Client: The target is the bacterial addiction module toxin RelE: MAFILILKPGAKKELDKLEYTDRIKAQIVLEIILEDPFSGKKLTGELPNQYSMRTWPFRIVYEIRKQQLIILILRIRHRKDAYR

The starting nanobody, numbered sequentially along its chain, is: DVQLVESGGGLVQAGGSLRVSCAASGRTFILKIMGWFRQAPGKEREFVAAISLRDGDTYYADSVKGRFTISRDSAKNTVYLQMNSLKPEDTAVYYCAAIPKGSPEILQLPQFYSYWGQGTQVTVSS

In silico complex, binder last:
């Protein structure tokens, strides 16, 4: 099963705002999510198939769209923003 | 190895249309995704559109959805970008790029594309 990873516009902007070294780290986390998307923490709520992966310094929220084989990145939060 | 060559760029008035092409040659059987990026002066390279060579599924940046269409001619190993309702903000160098088998398919990030063309200029005048 081969997924394609797509960032929502807001998540893409969050990624682009990161300083170089943090941007590289975030991209590595995206590769990890793509390789094993179901390893993240499944989130509870009204929207099914949402997951969170915490890897210092990031928390990344994503949706798995199984039928389309798409992983949709919803938010990329740096450690300062993830304390909420 | 794989080579990508763009063609079809030019000057067009706002509201007009233009079609750019990307011909792939060499070991093209290793390619899974072909796509287009663009770069305006002083800005970072941005994703425009991509097509899966396996199943023909297409993907678009929100800024071009409904105006641009990516398509392919598998007999010629050529991908096209039909650009309609062009705006001055579409002015950029348009780059063809490709993701080979074995690489992560993260479509909007240029670092995951292993092959790049030299680019073709598209200029939209008001």
């Amino acid at each position: 099963m081969a997924f394609i990873l797509i960032l929502k516009p807001g998540a893409k902007k969050e990624l682009d705002k990161l300083e170089y070294t943090d941007r590289i780290k975030a991209q590595i986390v995206l590769e990890i999510i793509l390789e094993d998307p179901f390893s993240g923490k499944k989130l509870t709520g009204e929207l099914p198939n949402q997951y969170s992966m915490r890897t210092w310094p990031f928390r990344i929220v994503y949706e798995i769209r199984k039928q389309q084989l798409i992983i949709l990145i919803l938010r990329i939060r740096h450690r300062k923003d993830a304390y909420r | 190895d794989v080579q990508l060559v763009e063609s079809g760029g030019g000057l067009v008035q706002a509201g007009g249309s233009l079609r750019v092409s990307c011909a792939a040659s060499g070991r093209t059987f290793i390619l899974k995704i072909m796509g287009w990026f663009r770069q305006a002066p002083g800005k970072e390279r941005e994703f425009v559109a991509a097509i899966s060579l396996r199943d023909g599924d297409t993907y678009y940046a929100d800024s071009v959805k409904g105006r641009f269409t990516i398509s392919r001619d598998s007999a010629k190993n050529t991908v096209y970008l039909q650009m309609n309702s062009l705006k001055p903000e579409d002015t950029a160098v348009y780059y063809c790029a490709a993701i080979p088998k074995g690489s992560p398919e993260i479509l909007q990030l240029p670092q995951f594309y292993s092959y790049w063309g030299q680019g073709t200029q598209v200029t939209v005048s008001s």

Consultant: All structures and effects on binding discussed here come from computation, not from experiment.

Client: What does the first round, E105Y in CDR3, do?

Consultant: It scores level with the starting design, which remains the working design. Like the glutamate, the tyrosine rests against target Ile4 and forms a main-chain hydrogen bond with target Leu5, a bond that needs no particular side chain. Nearby contacts shift without net gain.

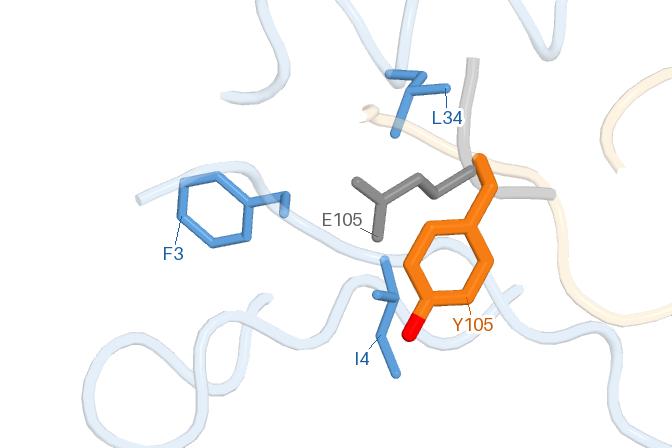
E105Y near target Phe3, Ile4 and Leu34, with the old side chain gray, the new one orange and target residues blue. Each close-up shows one of several predicted models, with close polar atoms joined by dashes; the text follows the consensus of the predictions, so the two can differ.

Client: And I106R, one position along?

Consultant: The modelled interface deteriorates sharply. Binder Ile106 nestles among target Leu5, Leu30, Glu31 and Leu34, whereas the arginine variant has no reliable placement. A long, charged side chain probably fits this mostly hydrophobic site poorly, even with a glutamate nearby.

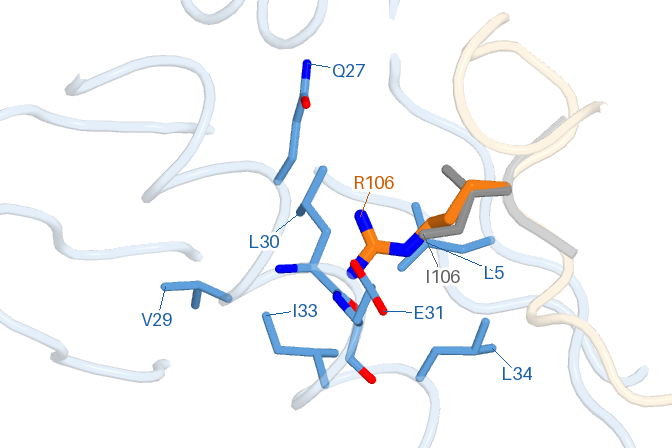
I106R laid onto the earlier design's pose, among target residues including Leu5, Leu30, Glu31 and Leu34.

Client: How does Q111H in CDR3 compare?

Consultant: Its rank is essentially unchanged, so glutamine stays. The hydrogen bond from binder Gln111 to target Gln27 gives way to histidine packing against that residue. Binder Leu109 and Phe112 pick up contacts, while binder Leu107 loses its main-chain bond to target Leu5. These changes may simply cancel.

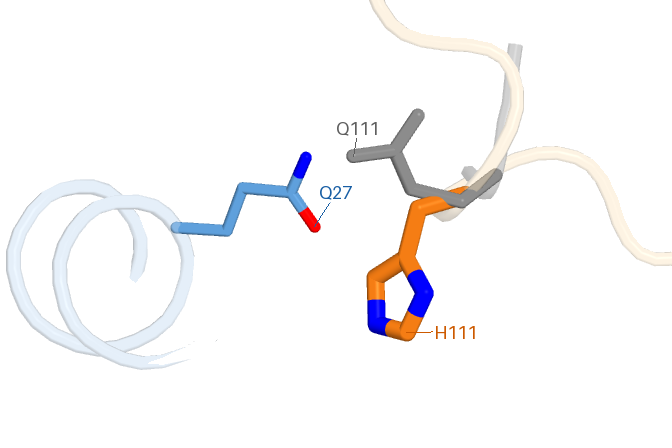
Q111H beside target Gln27.

Client: What about F112I, also in CDR3?

Consultant: It comes out far behind in the prediction. Binder Phe112 lies against target Glu31 on a helix, and with isoleucine the complex cannot be modelled with confidence. Both are hydrophobic, so the broad, flat shape of the ring may be what matters.

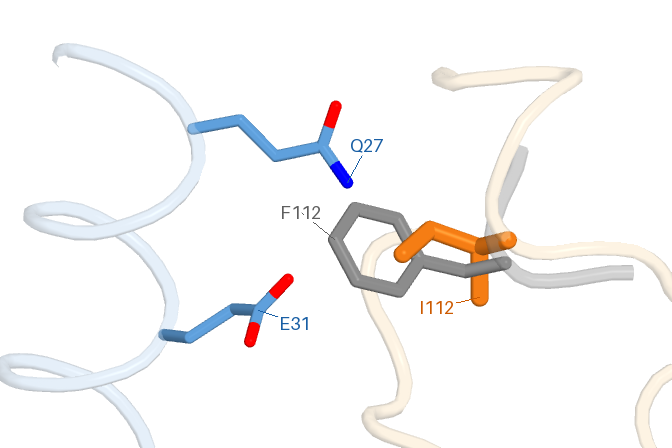
F112I near target Gln27 and Glu31.

Client: What happens with I106W?

Consultant: That ranks much lower than the working design. Isoleucine's packing against the target leucines gives way to an uncertain binding mode. Tryptophan is hydrophobic but far bulkier, which suggests that this site demands a particular shape as well as a nonpolar surface.

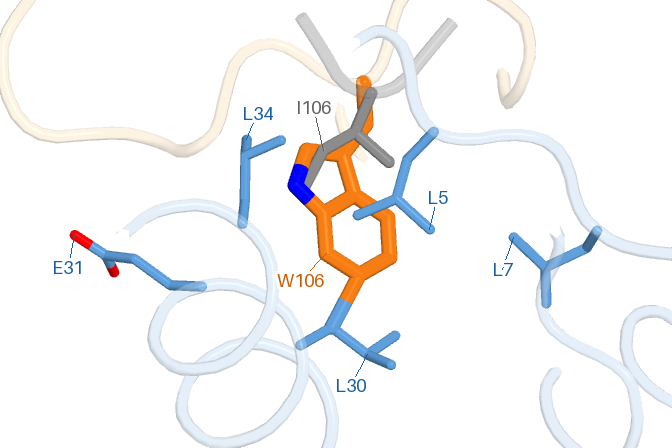
I106W among target Leu5, Leu7, Leu30, Glu31 and Leu34.

Client: How does L107F in CDR3 fare?

Consultant: The modelled interface improves, and this becomes the working design. Binder Leu107 touched target Ile4, while phenylalanine covers both Ile4 and Ile6, although this position's main-chain bond to target Leu5 is lost. Alternating side chains on a strand point the same way, so those isoleucines offer a continuous nonpolar patch that plausibly suits a ring.

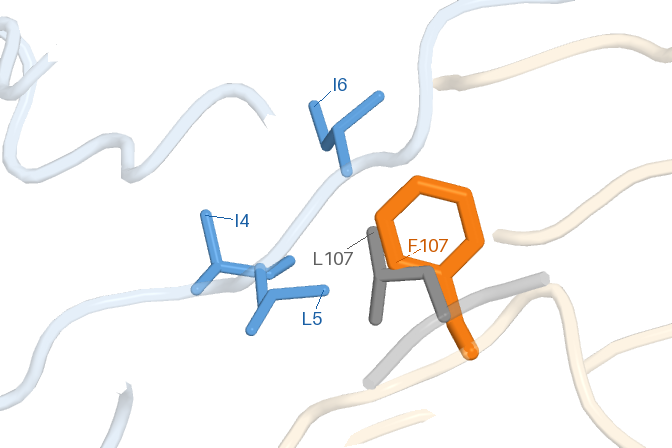
L107F beside target Ile4, Leu5 and Ile6.

Client: With Phe107 in place, what does P104N do in CDR3?

Consultant: It scores below the working design. Binder Pro104 sat against target Glu31. Asparagine hydrogen-bonds to that glutamate and touches target Leu34, while binder Tyr59 loses contact with target Ile6. The new bond may not make up for losing proline's restraint on the loop.

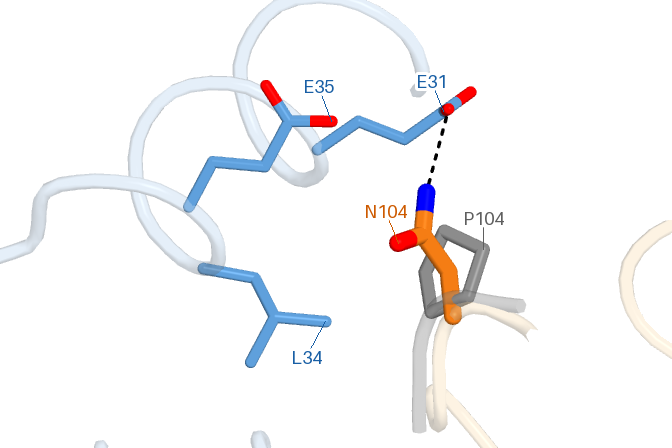
P104N near target Glu31, Leu34 and Glu35.

Client: And R54N, over in CDR2?

Consultant: This one ranks lower. Binder Arg54 only grazes target Ala2, and asparagine makes no consistent contact with the target, although binder Leu109 gains one with target Leu7. Such small differences do not explain the drop.

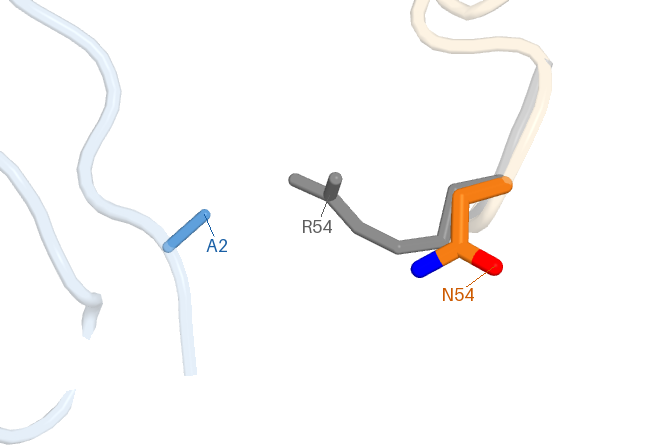
R54N near target Ala2.

Client: What is the result for P104S?

Consultant: It comes out behind in the prediction. Serine keeps proline's contact with target Glu31 and adds a hydrogen bond to it. However, binder Glu105 loses its main-chain bond to target Leu5, and binder Ile106 no longer touches target Leu34. That would fit proline holding the following residues in position.

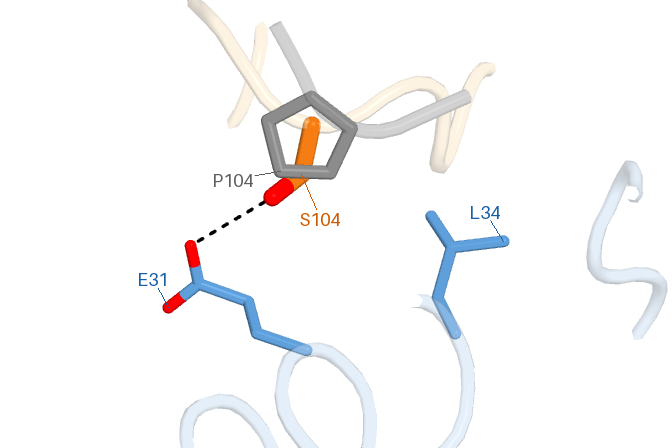
P104S beside target Glu31 and Leu34.

Client: What does K32R in CDR1 do?

Consultant: It ranks higher and joins Phe107 in the working design. Neither lysine nor arginine at this binder position touches the target consistently, and both are positively charged. An indirect effect on the loops is conceivable, but the contacts offer no explanation.

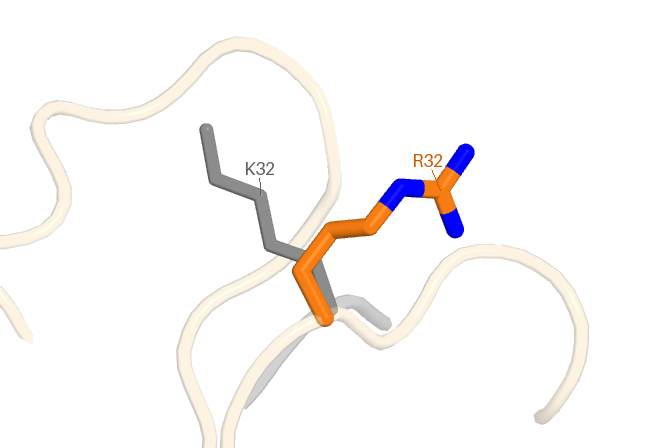
K32R, with no target residue close enough to be drawn.

Client: How about F112D?

Consultant: The modelled interface deteriorates severely. Phenylalanine's contact with target Glu31 is replaced by no dependable arrangement of the two proteins. As with isoleucine, the missing ring is a likely cause, and a negative charge near that glutamate could add repulsion.

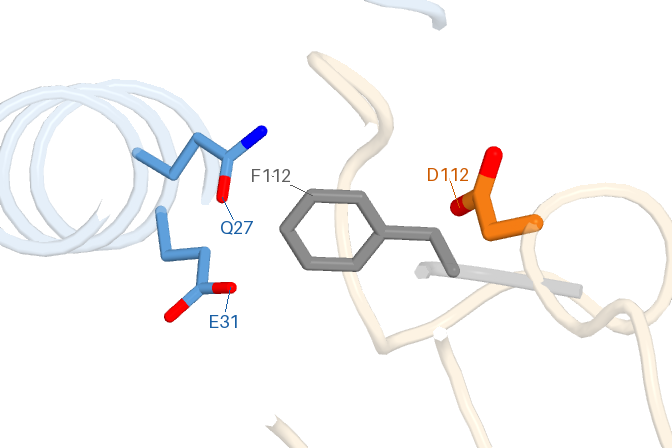
F112D near target Gln27 and Glu31.

Client: And Q108D in CDR3?

Consultant: It scores far below the working design. Binder Gln108 lies along target Ile6 and Leu7 and hydrogen-bonds to the backbone of Leu7, while the aspartate variant finds no convincing pose. Aspartate is shorter, charged and lacks a side-chain hydrogen-bond donor, so it probably cannot engage the strand in the same way.

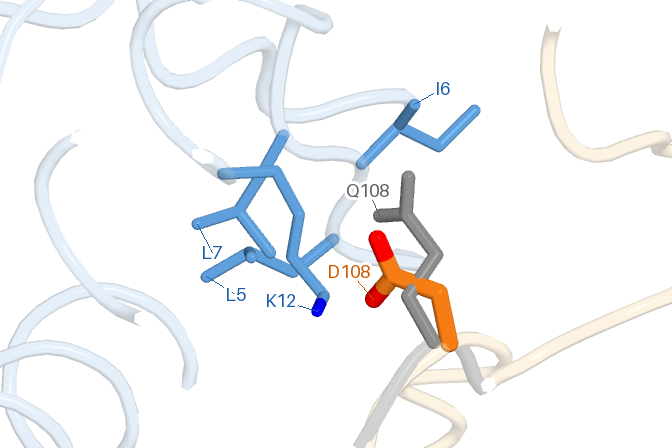
Q108D laid onto the earlier design's pose, near target Leu5, Ile6, Leu7 and Lys12.

Client: What does Q111Y give?

Consultant: It comes out ahead in the prediction and is carried forward with Arg32 and Phe107. Glutamine touched and hydrogen-bonded to target Gln27. Tyrosine gives up the bond but spans both Gln27 and Ile24, a helical turn apart. That added nonpolar contact, which histidine did not make, seems to outweigh losses elsewhere: binder Tyr59 with target Ile6, binder Phe112 with target Glu31, and binder Glu105's main-chain bond to target Leu5.

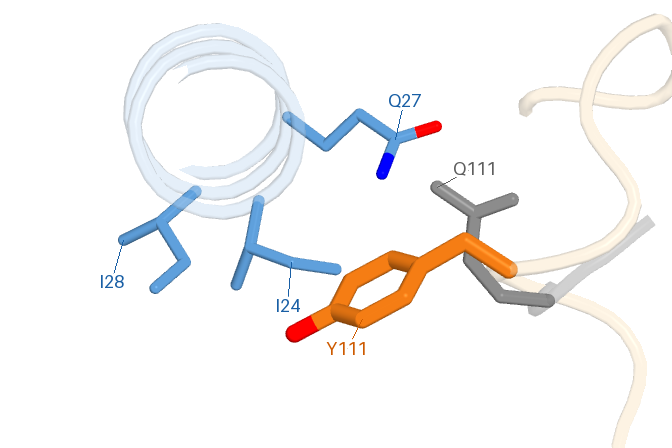
Q111Y beside target Ile24, Gln27 and Ile28.

Client: How does P104N behave in this new background?

Consultant: Again it ranks lower. Where proline just touched target Glu31, asparagine hydrogen-bonds to target Glu31 and Glu35 and packs against Glu31 and Leu34. Binder Phe112 also regains target Glu31. The extra contacts do not account for the decline, which again points tentatively to proline's rigidity.

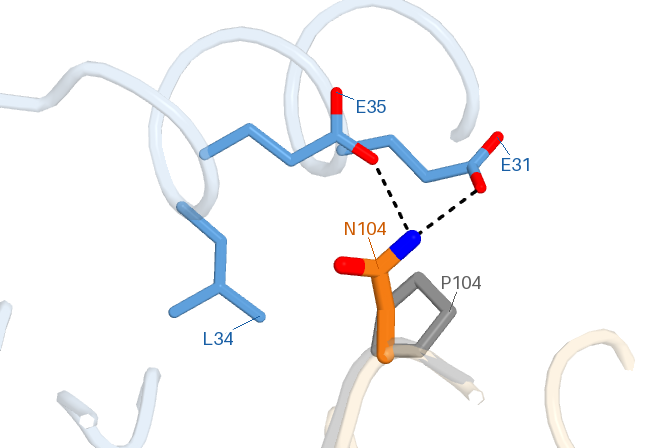
P104N near target Glu31, Leu34 and Glu35.

Client: What about Y111F?

Consultant: The two score about the same, so tyrosine is kept. Phenylalanine sits against target Ile24 and Gln27 just as tyrosine does. Since the mutation removes only the hydroxyl, the ring appears to supply the benefit at this position.

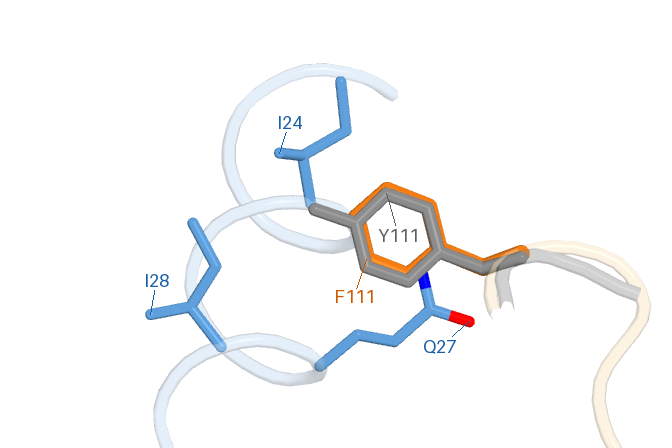
Y111F beside target Ile24, Gln27 and Ile28.

Client: How does I106L turn out?

Consultant: It ranks far lower. Binder Ile106 now contacts target Leu5, Leu30 and Leu34, and the leucine variant cannot be placed reliably. The two residues match in size and differ in where they branch, so isoleucine's branching next to the backbone may be important for fit or loop shape.

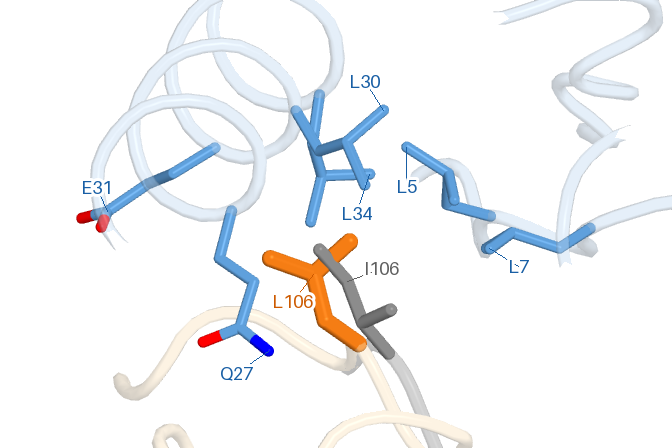
I106L among target residues including Leu5, Leu30, Glu31 and Leu34.

Client: And F112M?

Consultant: That falls well behind in the prediction, a large drop. In the working design, binder Phe112 rests on target Gln27, whereas methionine touches target Glu31. Meanwhile binder Leu109 loses target Leu7, and binder Tyr111 loses target Ile24. The ring may brace its neighbours in a way that none of the nonaromatic replacements can.

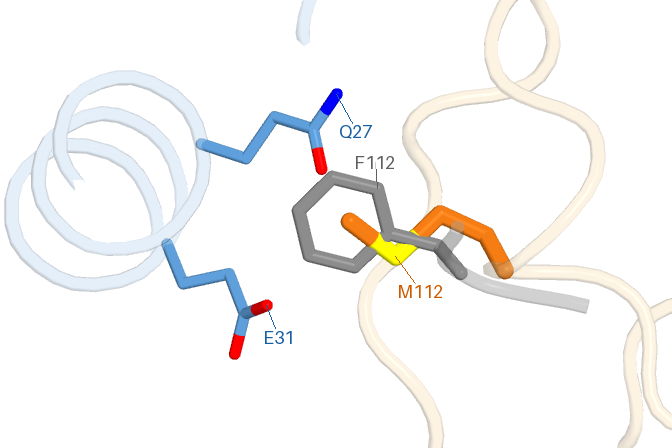
F112M near target Gln27 and Glu31.

Client: What happens with L109D in CDR3?

Consultant: The modelled interface deteriorates greatly. Binder Leu109 fits between the target's strand and helices, touching Leu7, Lys12, Leu15 and Gln27. With aspartate, no trustworthy complex emerges. Burying a charge beside those leucines is probably too costly for the nearby lysine to offset.

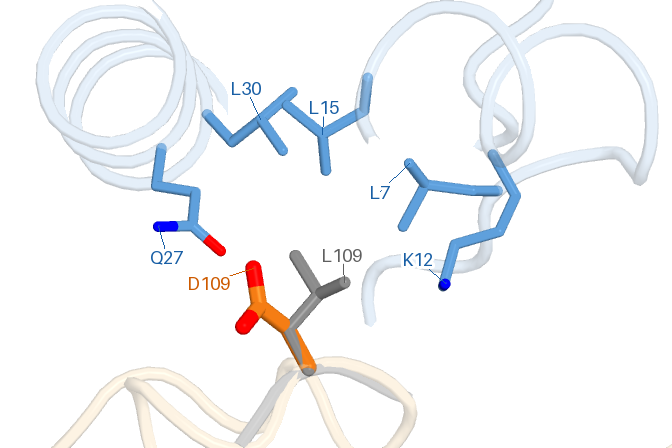
L109D laid onto the earlier design's pose, among target Leu7, Lys12, Leu15, Gln27 and Leu30.

Client: How does I106F compare?

Consultant: It scores far below the working design. Isoleucine's fit against target Leu5, Leu30 and Leu34 is again replaced by an unresolved pose. A ring helped at binder position 107, but here every replacement, whether charged, aromatic or equal in size, seems unable to reproduce isoleucine's shape.

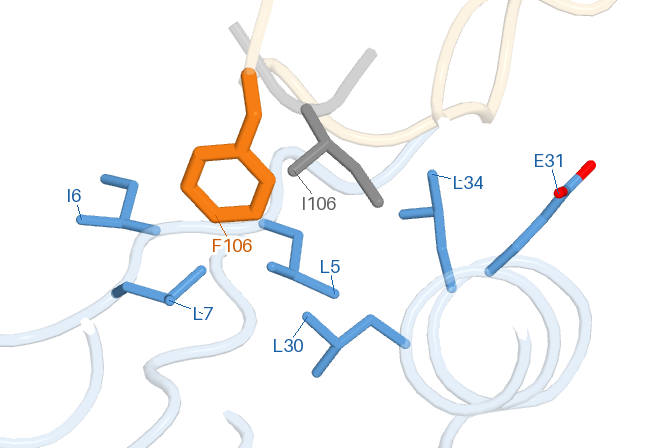
I106F among target residues including Leu5, Leu7, Leu30 and Leu34.

Client: Which design is best overall?

Consultant: The one carrying K32R, L107F and Q111Y. It ranks far higher than the start, and its interface is predicted with confidence. Its sequence is: DVQLVESGGGLVQAGGSLRVSCAASGRTFILRIMGWFRQAPGKEREFVAAISLRDGDTYYADSVKGRFTISRDSAKNTVYLQMNSLKPEDTAVYYCAAIPKGSPEIFQLPYFYSYWGQGTQVTVSS

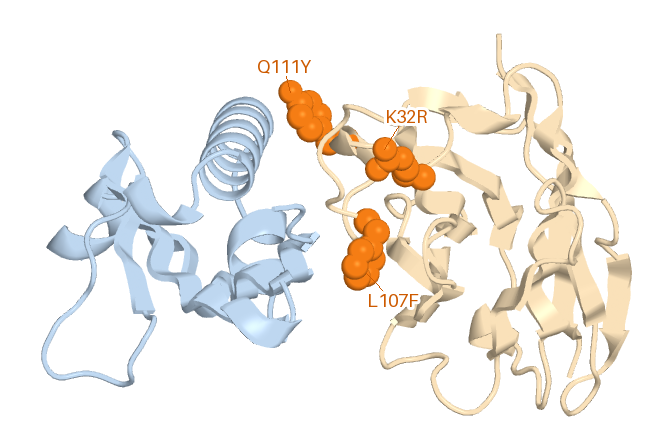
The final complex, with the target pale blue, the binder pale orange and the side chains that differ from the start as orange spheres.

Client: So what does this target want from a binder?

Consultant: The predictions favor a CDR3 that covers the nonpolar surface along the target's Ile4 to Leu7 strand and the adjoining helices. In the binder, that means isoleucine at 106 against target Leu5, Leu30 and Leu34, glutamine at 108 bonding to the backbone of target Leu7, and leucine at 109 reaching target Leu7 and Leu15.

Aromatic rings are favored around that core: binder Phe107 over target Ile4 and Ile6, tyrosine or phenylalanine at 111 over target Ile24 and Gln27, and Phe112 against target Gln27. Binder Pro104 is preferred, as are Arg32 and Arg54, though the contacts explain neither arginine. Binder Tyr59 on target Ile4 and the salt bridge from framework Glu44 to target Arg23 are also present, but were never varied.

The predictions argue against aspartate at binder positions 108, 109 or 112, against removing the ring at 112, and against replacing Ile106, even with leucine. They also discourage trading Pro104 for a polar residue, whatever hydrogen bonds it adds.